The starting design was a nanobody modelled against Sm protein G of Trichomonas vaginalis.

Target sequence: MSVQMTQAQPPYPELKGHLQKQVKIMLNKDREVSGILTGFDHFMNLTIRDAQIKTPYDKAPVFCNSCVIRGTMILSVETLN

Starting nanobody sequence: QVQLQESGGGLVQAGGSLRLSCAASGSTFGIDGMGWYRQAPGKQREFVAISIRGIPFYAGSVKGRFTISRDNAKNTVYLQMNSLEPEDTAVYYCNVDVGGRRYWGQGTQVTVSA

Here is the predicted structure of the unmutated complex.
Amino acid sequence: MSVQMTQAQPPYPELKGHLQKQVKIMLNKDREVSGILTGFDHFMNLTIRDAQIKTPYDKAPVFCNSCVIRGTMILSVETLN
Amino acid sequence: QVQLQESGGGLVQAGGSLRLSCAASGSTFGIDGMGWYRQAPGKQREFVAISIRGIPFYAGSVKGRFTISRDNAKNTVYLQMNSLEPEDTAVYYCNVDVGGRRYWGQGTQVTVSA
Repeated sequence: MSVQMTQAQPPYPELKGHLQKQVKIMLNKDREVSGILTGFDHFMNLTIRDAQIKTPYDKAPVFCNSCVIRGTMILSVETLN
Repeated sequence: QVQLQESGGGLVQAGGSLRLSCAASGSTFGIDGMGWYRQAPGKQREFVAISIRGIPFYAGSVKGRFTISRDNAKNTVYLQMNSLEPEDTAVYYCNVDVGGRRYWGQGTQVTVSA
């Protein structure tokens, strides 16, 4: 059924309250992503805009206008506002 | 109806540690997020940490000093607070999400002296 799933009650009111705010996400393999949280889904996949991605072996960060972070890769999230 | 029992608050010197506990009982089918907020005198209640589906979320002011954990068999969330500072002085409130509804504890006082 193609019923509109956006009619369901949003889970995670605390996470919804941090939409459009700066976050820092620690990932596996000592990677981190910072940027503005724009969305999430039921599987805790996160969408981030204006992202800066740091890896342990690169001297310069990678920038991305929009990226999706798979929930299974997330170790922790720091909400900066 | 969900009941929340907080414990572990108290008075501690700066640099010290405390561990808060919050046990949820009653109609606890569908517990999802469990976490902590705090309110200092004269300030608005602020987010501290929450555990959602195994992923900890922290306010930036406490990251690296506080650790959230859960015992799902006991429907209990813990907040380990290390390297406490006077600015951490507040009433700490447990908050749980059960079936899309948000429940609050009565709060436990944490006081950090210089």

Residues are numbered sequentially along each chain, not by an antibody scheme. All structures and binding outcomes described here are computational predictions, and none was measured.

The nanobody sat mainly on its CDR2. Its Pro56, Tyr58 and framework Gly60 made backbone hydrogen bonds with the target strand bearing Val77 and Thr79, while its Ile52, Ile55 and Phe57 covered a hydrophobic patch around the target's Met44. Nearby, the binder's Asp32 and Arg53 met the target's Tyr12, and its Tyr37, Ile50 and Arg102 surrounded the target's Glu14. Each trial mutated the best nanobody so far, called the parent, and was judged against it.

## Trial 1: D32N

Asp32, in CDR1, lay against the target's Tyr12. With D32N, the nanobody became a far poorer predicted binder and had no reliable pose. Asparagine is nearly the same size as aspartate, so the negative charge or its hydrogen-bonding pattern probably mattered.

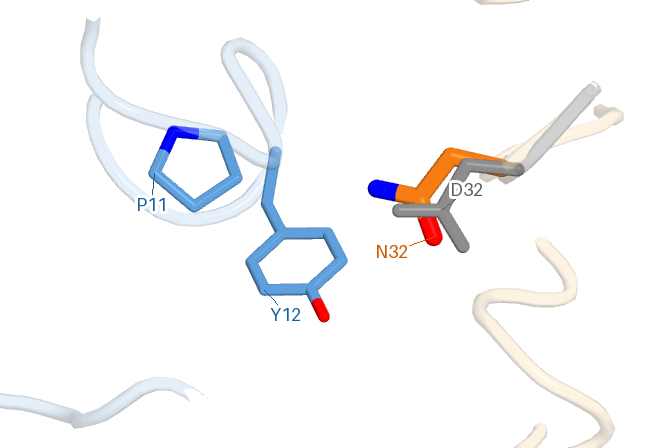
D32N on the parent's pose near target Pro11 and Tyr12, with the old side chain gray, the new one orange and target residues blue. The close-ups each come from a single predicted structure, whose polar contacts are dashed; the text follows the consensus of the predictions, so the two can differ.

## Trial 2: R53F + F57G

Arg53 hydrogen-bonded to the target's Tyr12 and His42, and Phe57 rested on its Leu15, Met44 and Val77. R53F + F57G gave a much poorer predicted binder that could not be placed confidently. Either the loss of hydrogen-bond donors or the removal of a hydrophobic ring could have been responsible.

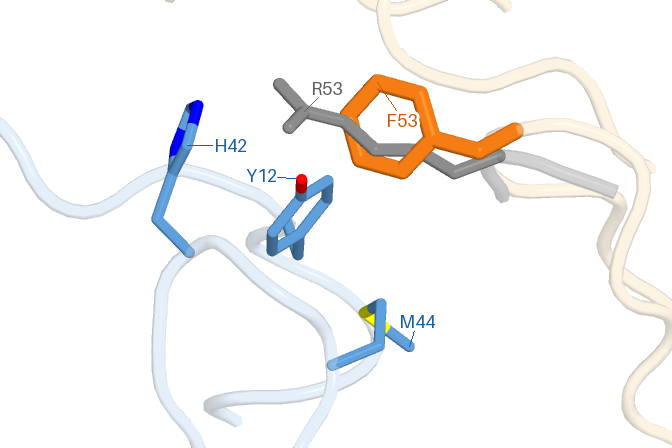
R53F on the parent's pose, with target Tyr12, His42 and Met44.

## Trial 3: I52S + D97Y

Ile52 contacted the target's Tyr12 and Met44, whereas Asp97, in CDR3, only grazed its Tyr12 and Pro13. The variant was a far poorer predicted binder, with an uncertain pose. Serine may have left hydrophobic surface uncovered, or tyrosine may have crowded the target's loop.

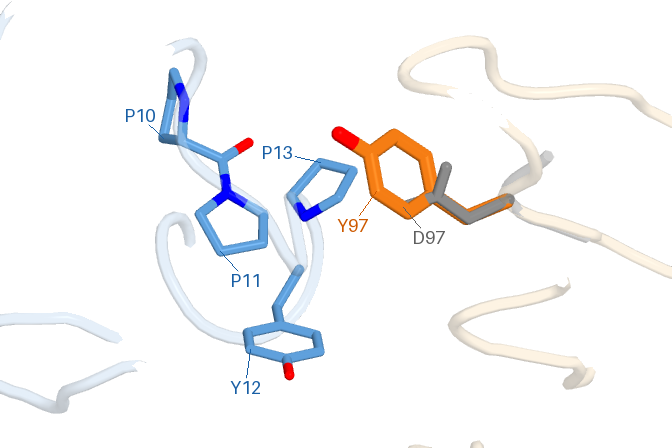
D97Y on the parent's pose, beside target Pro10 through Pro13.

## Trial 4: D32F + I55P

This pair replaced Asp32, beside the target's Tyr12, and Ile55, which lay on its Met44 and Ile74. A much poorer predicted binder resulted, lacking a dependable pose. Phenylalanine removed the carboxylate, as asparagine had, and proline may also have distorted the backbone leading into the strand pairing.

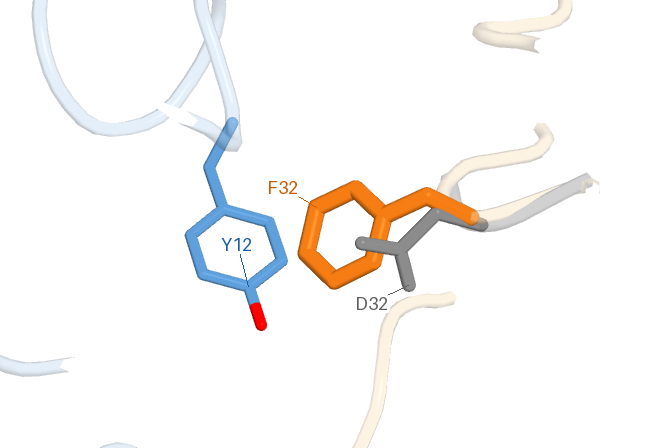
D32F on the parent's pose, next to target Tyr12.

## Trial 5: R53F + Y58P

Arg53, the partner of the target's Tyr12 and His42, was mutated along with Tyr58, whose backbone bonded to the target's Val77 and Thr79. Together they made a far poorer predicted binder with no trustworthy pose. Proline has no amide hydrogen and plausibly broke the pairing, although R53F may have contributed.

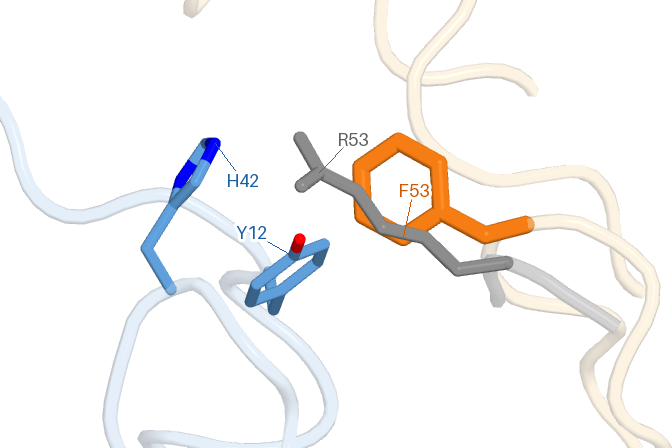
R53F on the parent's pose, with target Tyr12 and His42.

## Trial 6: P56L + D97E

Pro56 leaned on the target's Leu75 and Ser76 and shared a backbone hydrogen bond with its Val77; Asp97 skimmed the target's Tyr12 and Pro13. The variant was about as good a predicted binder as the parent, which was retained. Leu56 added a backbone bond to the target's Leu75, and Glu97 bonded to its Tyr12. However, the binder's Arg53 and Tyr58 each lost a hydrogen bond, perhaps cancelling the gains.

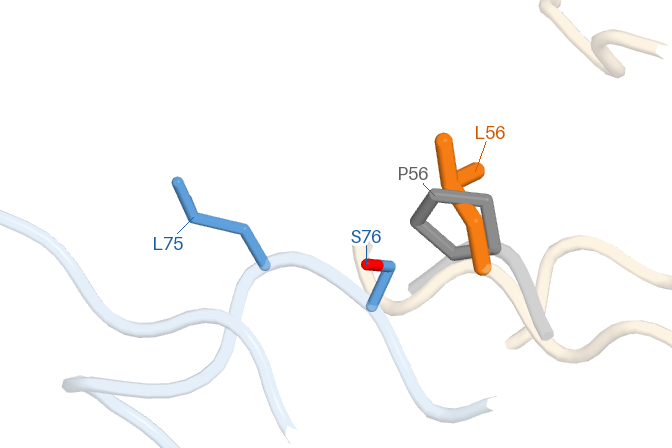
P56L beside target Leu75 and Ser76.

## Trial 7: P56L + G100S

Pro56, on the target's strand, was again replaced, now with Gly100, a CDR3 residue without steady target contact. This combination was a better predicted binder and became the parent. Leu56 made backbone bonds to the target's Leu75 and Val77, Ser100 brushed its Pro10, and the binder's Phe47 reached the target's Glu14, although Tyr58 lost a bond. Leucine supplies the amide hydrogen that proline lacks and probably extended the pairing, but neither mutation was tested alone.

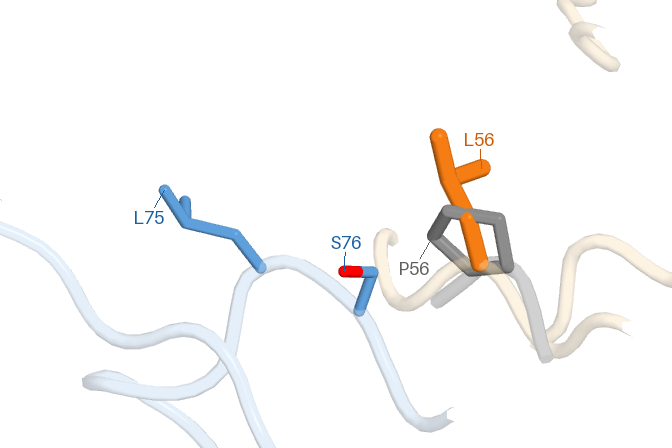
P56L with target Leu75 and Ser76.

## Trial 8: R53Y + L56I

In the new parent, Arg53 bonded to the backbone of the target's His42 and lay on its Met44, while Leu56 paired with its Leu75 and Val77. R53Y + L56I produced a far poorer predicted binder whose pose was unresolved. A rigid ring may not reproduce arginine's reach, but the two mutations could not be separated here.

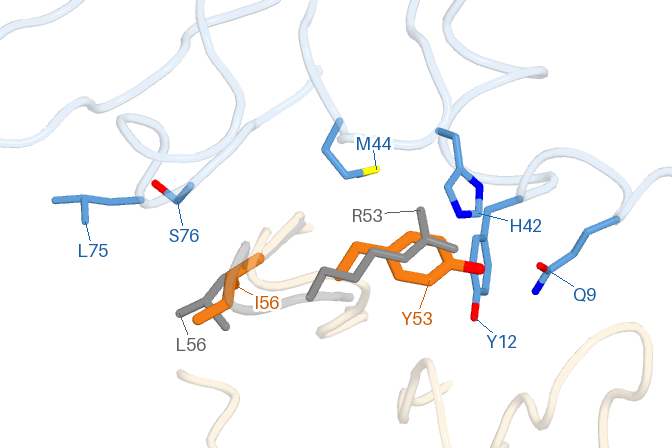
R53Y and L56I on the parent's pose, with target Tyr12, His42, Met44, Leu75 and Ser76.

## Trial 9: G33A

Gly33, in CDR1, had no persistent contact with the target. Adding a methyl group through G33A made a poorer predicted binder. Ala33 just reached the target's Glu14, the binder's Phe47 lost that residue, and its Asp97 now lay close to it. This slight rearrangement may have been costly because it brought two negative charges together.

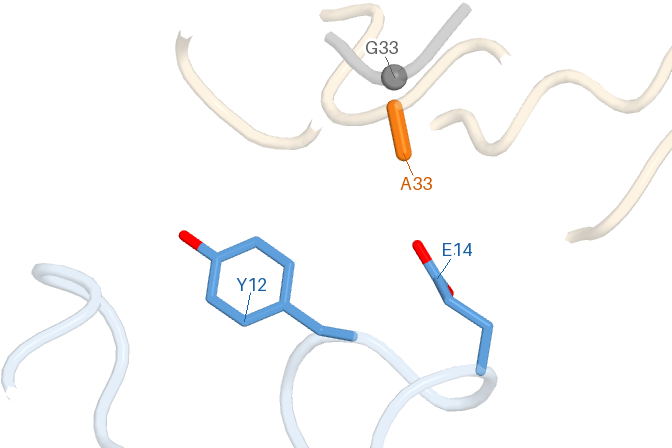
G33A near target Tyr12 and Glu14.

## Trial 10: D32Y + G54L

Asp32 now hydrogen-bonded to the target's Tyr12, and Gly54 lightly touched its Ile74 and Leu75. The double mutant was a much poorer predicted binder and found no convincing pose. Losing the carboxylate fitted the earlier results at position 32, though leucine may also have strained a turn suited to glycine.

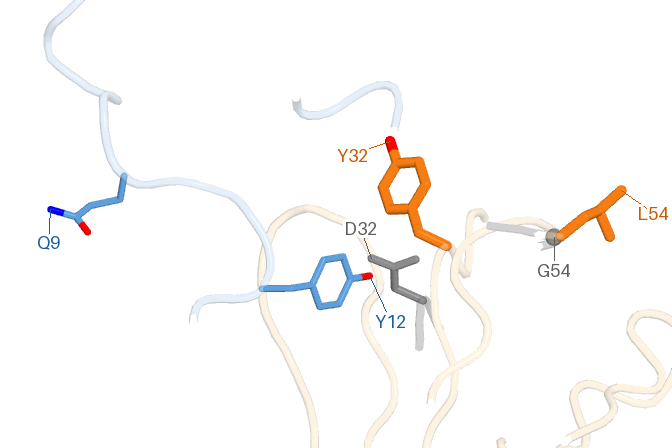
D32Y and G54L, with target Gln9 and Tyr12.

## Trial 11: F57Q + S100T

Phe57 covered the target's Leu15, Met44 and Val77, while Ser100 scarcely met its Pro10. Mutating both yielded a far poorer predicted binder, without a secure pose. A polar amide on the hydrophobic patch seemed a likelier cause than the extra methyl at the periphery.

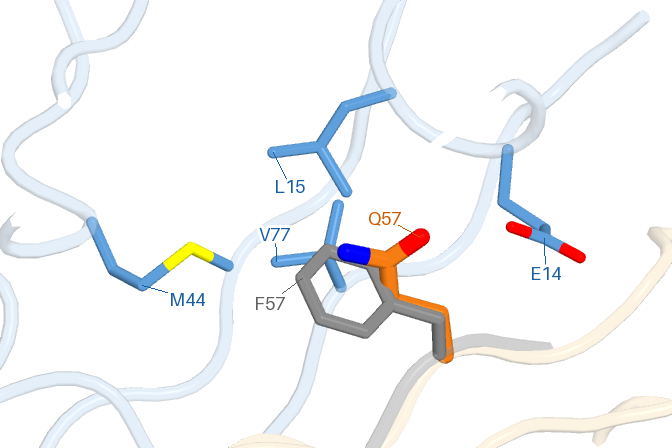
F57Q on the parent's pose, facing target Glu14, Leu15, Met44 and Val77.

## Trial 12: I55L + Y58F

Ile55 nestled against the target's Met44, Gly71 and Ile74, and Tyr58 held its Val77 through the backbone. The outcome was a far poorer predicted binder of uncertain placement. Leucine branches differently from isoleucine and may have fitted badly, but the lost tyrosine hydroxyl could not be excluded as a cause.

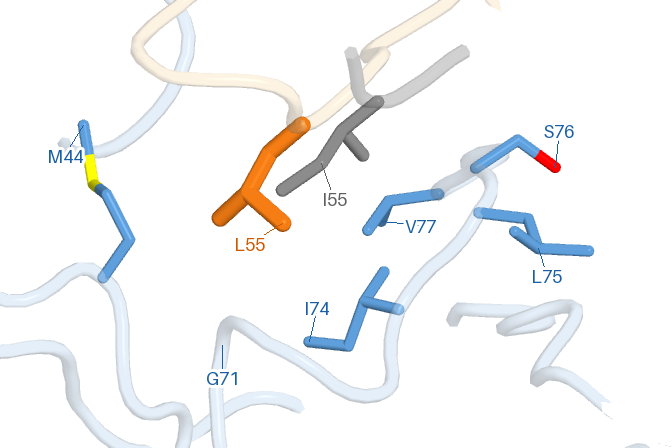
I55L among target Met44, Gly71 and Ile74 through Val77.

## Trial 13: L56I

Leu56 paired with the target's Leu75 and Val77 and touched its Ser76. On its own, L56I made the nanobody a far poorer predicted binder, so it could have sufficed for the loss in trial 8. Ile56 kept all the same contacts, which therefore did not explain the result.

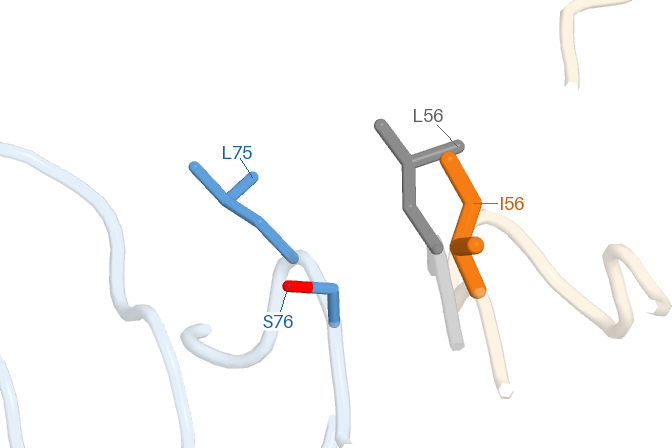
L56I beside target Leu75 and Ser76.

## Trial 14: L56K

The same leucine, lying over the target's Ser76, was next exchanged for lysine. The variant was an essentially equivalent predicted binder, and the parent was kept. Lys56 preserved both backbone bonds and the contact with the target's Ser76. Tolerance of a charge suggested a partly exposed position that worked chiefly through its backbone.

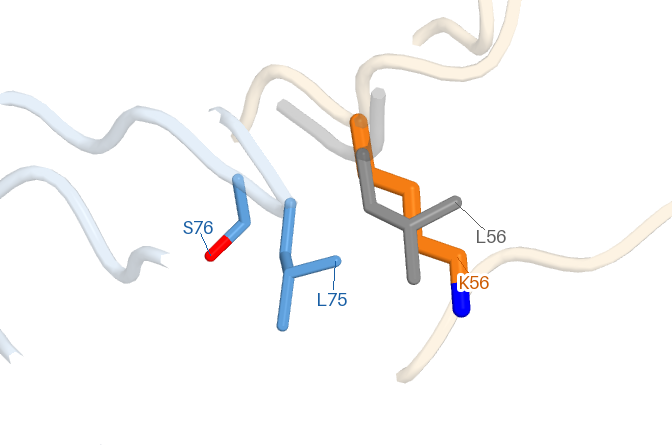
L56K beside target Leu75 and Ser76.

## Trial 15: G33Y + R102I

Gly33 stood clear of the target, whereas Arg102, in CDR3, formed a salt bridge with the target's Glu14. G33Y + R102I was a poorer predicted binder. Both new side chains touched that glutamate, and Ile102 also met the target's Pro13, but the binder's Tyr37, Phe47 and Ile50 lost their contacts with the glutamate. The new packing apparently did not repay these losses and the missing charge partner.

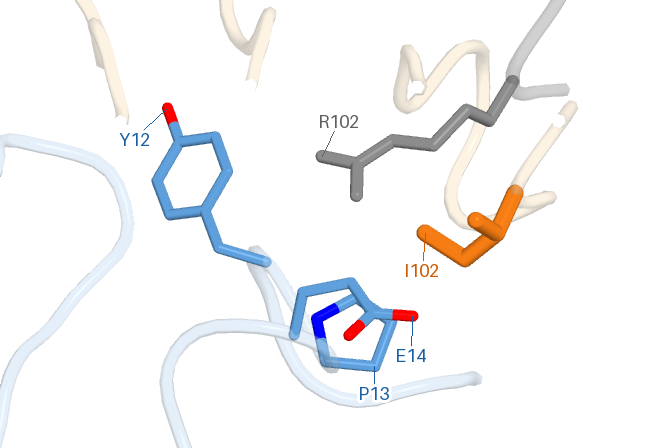
R102I with target Tyr12, Pro13 and Glu14.

## Trial 16: I55V

Ile55 filled the space by the target's Met44, Gly71 and Ile74. Shortening it by one carbon gave a poorer predicted binder. Val55 still contacted the target's Met44 and Ile74 but no longer its Gly71, suggesting that this site needed the full shape of isoleucine.

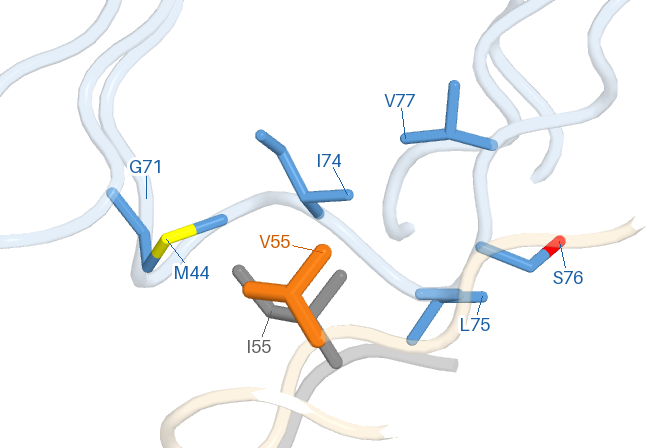
I55V among target Met44, Gly71 and Ile74 through Val77.

## Trial 17: F57W + D97S

Phe57 sat on the target's Leu15, Met44 and Val77, and Asp97 had no lasting target contact. With F57W + D97S, the nanobody was a better predicted binder, and both mutations were carried forward. Trp57 kept the old contacts, added the target's His18, Leu37 and Leu46, and hydrogen-bonded to its Thr79. Ser97 bonded to the target's Glu14, which the binder's Tyr37 and Phe47 released. Fuller coverage of the patch and a neutral donor replacing an acid could each have helped.

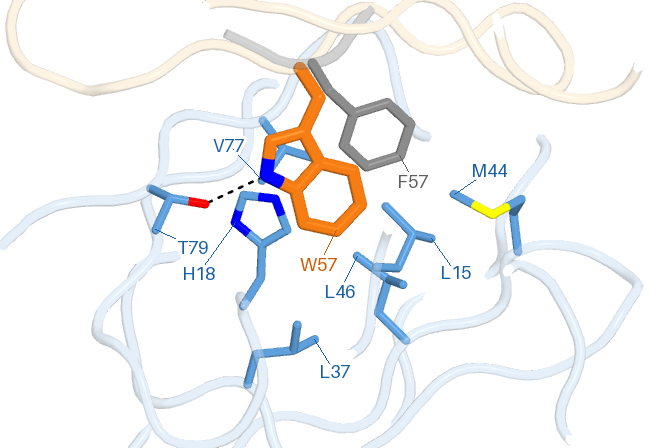
F57W with target Leu15, His18, Leu37, Met44, Leu46, Val77 and Thr79.

## Trial 18: I52N + G99F

Ile52 rested on the target's Tyr12, and Gly99, in CDR3, made glancing contact with its Pro13. This pair left a far poorer predicted binder with no credible pose. As in trial 3, a polar residue at position 52 may have spoiled hydrophobic packing, although phenylalanine could also have disturbed CDR3.

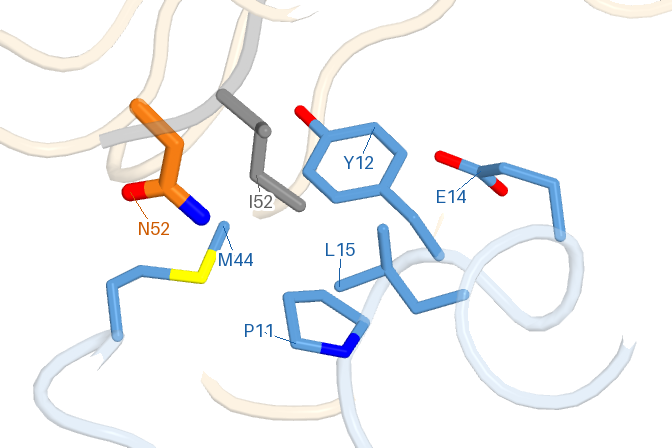
I52N on the parent's pose, near target Pro11, Tyr12, Glu14, Leu15 and Met44.

## Trial 19: Y58F

Tyr58 bonded through its backbone to the target's Val77 and Thr79. Y58F gave a better predicted binder and was adopted. Phe58 kept both bonds, and the binder's Ile52 gained contact with the target's Leu15, but the contacts did not show why removing the hydroxyl helped. The result pointed to I55L as the likelier problem in trial 12, although the parents differed.

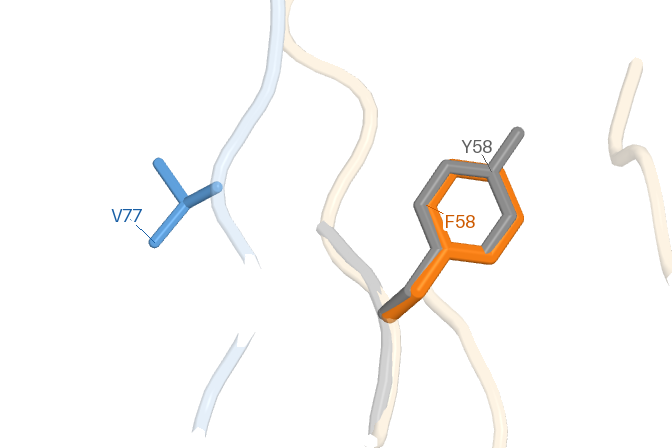
Y58F beside target Val77.

## The resulting design

The best design carried P56L + F57W + Y58F + D97S + G100S. It was a far better predicted binder than the start, with a confidently modelled interface.

Final nanobody sequence: QVQLQESGGGLVQAGGSLRLSCAASGSTFGIDGMGWYRQAPGKQREFVAISIRGILWFAGSVKGRFTISRDNAKNTVYLQMNSLEPEDTAVYYCNVSVGSRRYWGQGTQVTVSA

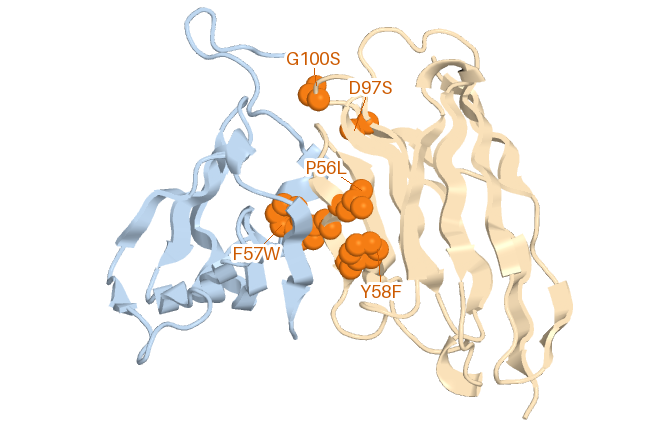
The final complex, with the target pale blue, the binder pale orange and side chains differing from the start as orange spheres.

The predictions favored a binder that paired with the target's strand from Leu75 to Thr79 through the backbones of positions 56, 58 and 60. Leucine or lysine suited position 56, and phenylalanine suited 58. The target's hydrophobic patch around Leu15, Met44 and Val77 appeared best served by tryptophan at binder position 57, flanked by isoleucines at 52 and 55. At the target's Tyr12, the predictions favored keeping the binder's Asp32 and Arg53, and at its Glu14, a small donor at 97 with arginine at 102.

Single mutations argued against asparagine at binder position 32, even a methyl group at 33, valine at 55 and isoleucine at 56. Paired mutations gave less certain warnings against polar residues at 52, glycine or glutamine at 57, aromatic rings at 53 and proline at 55 or 58.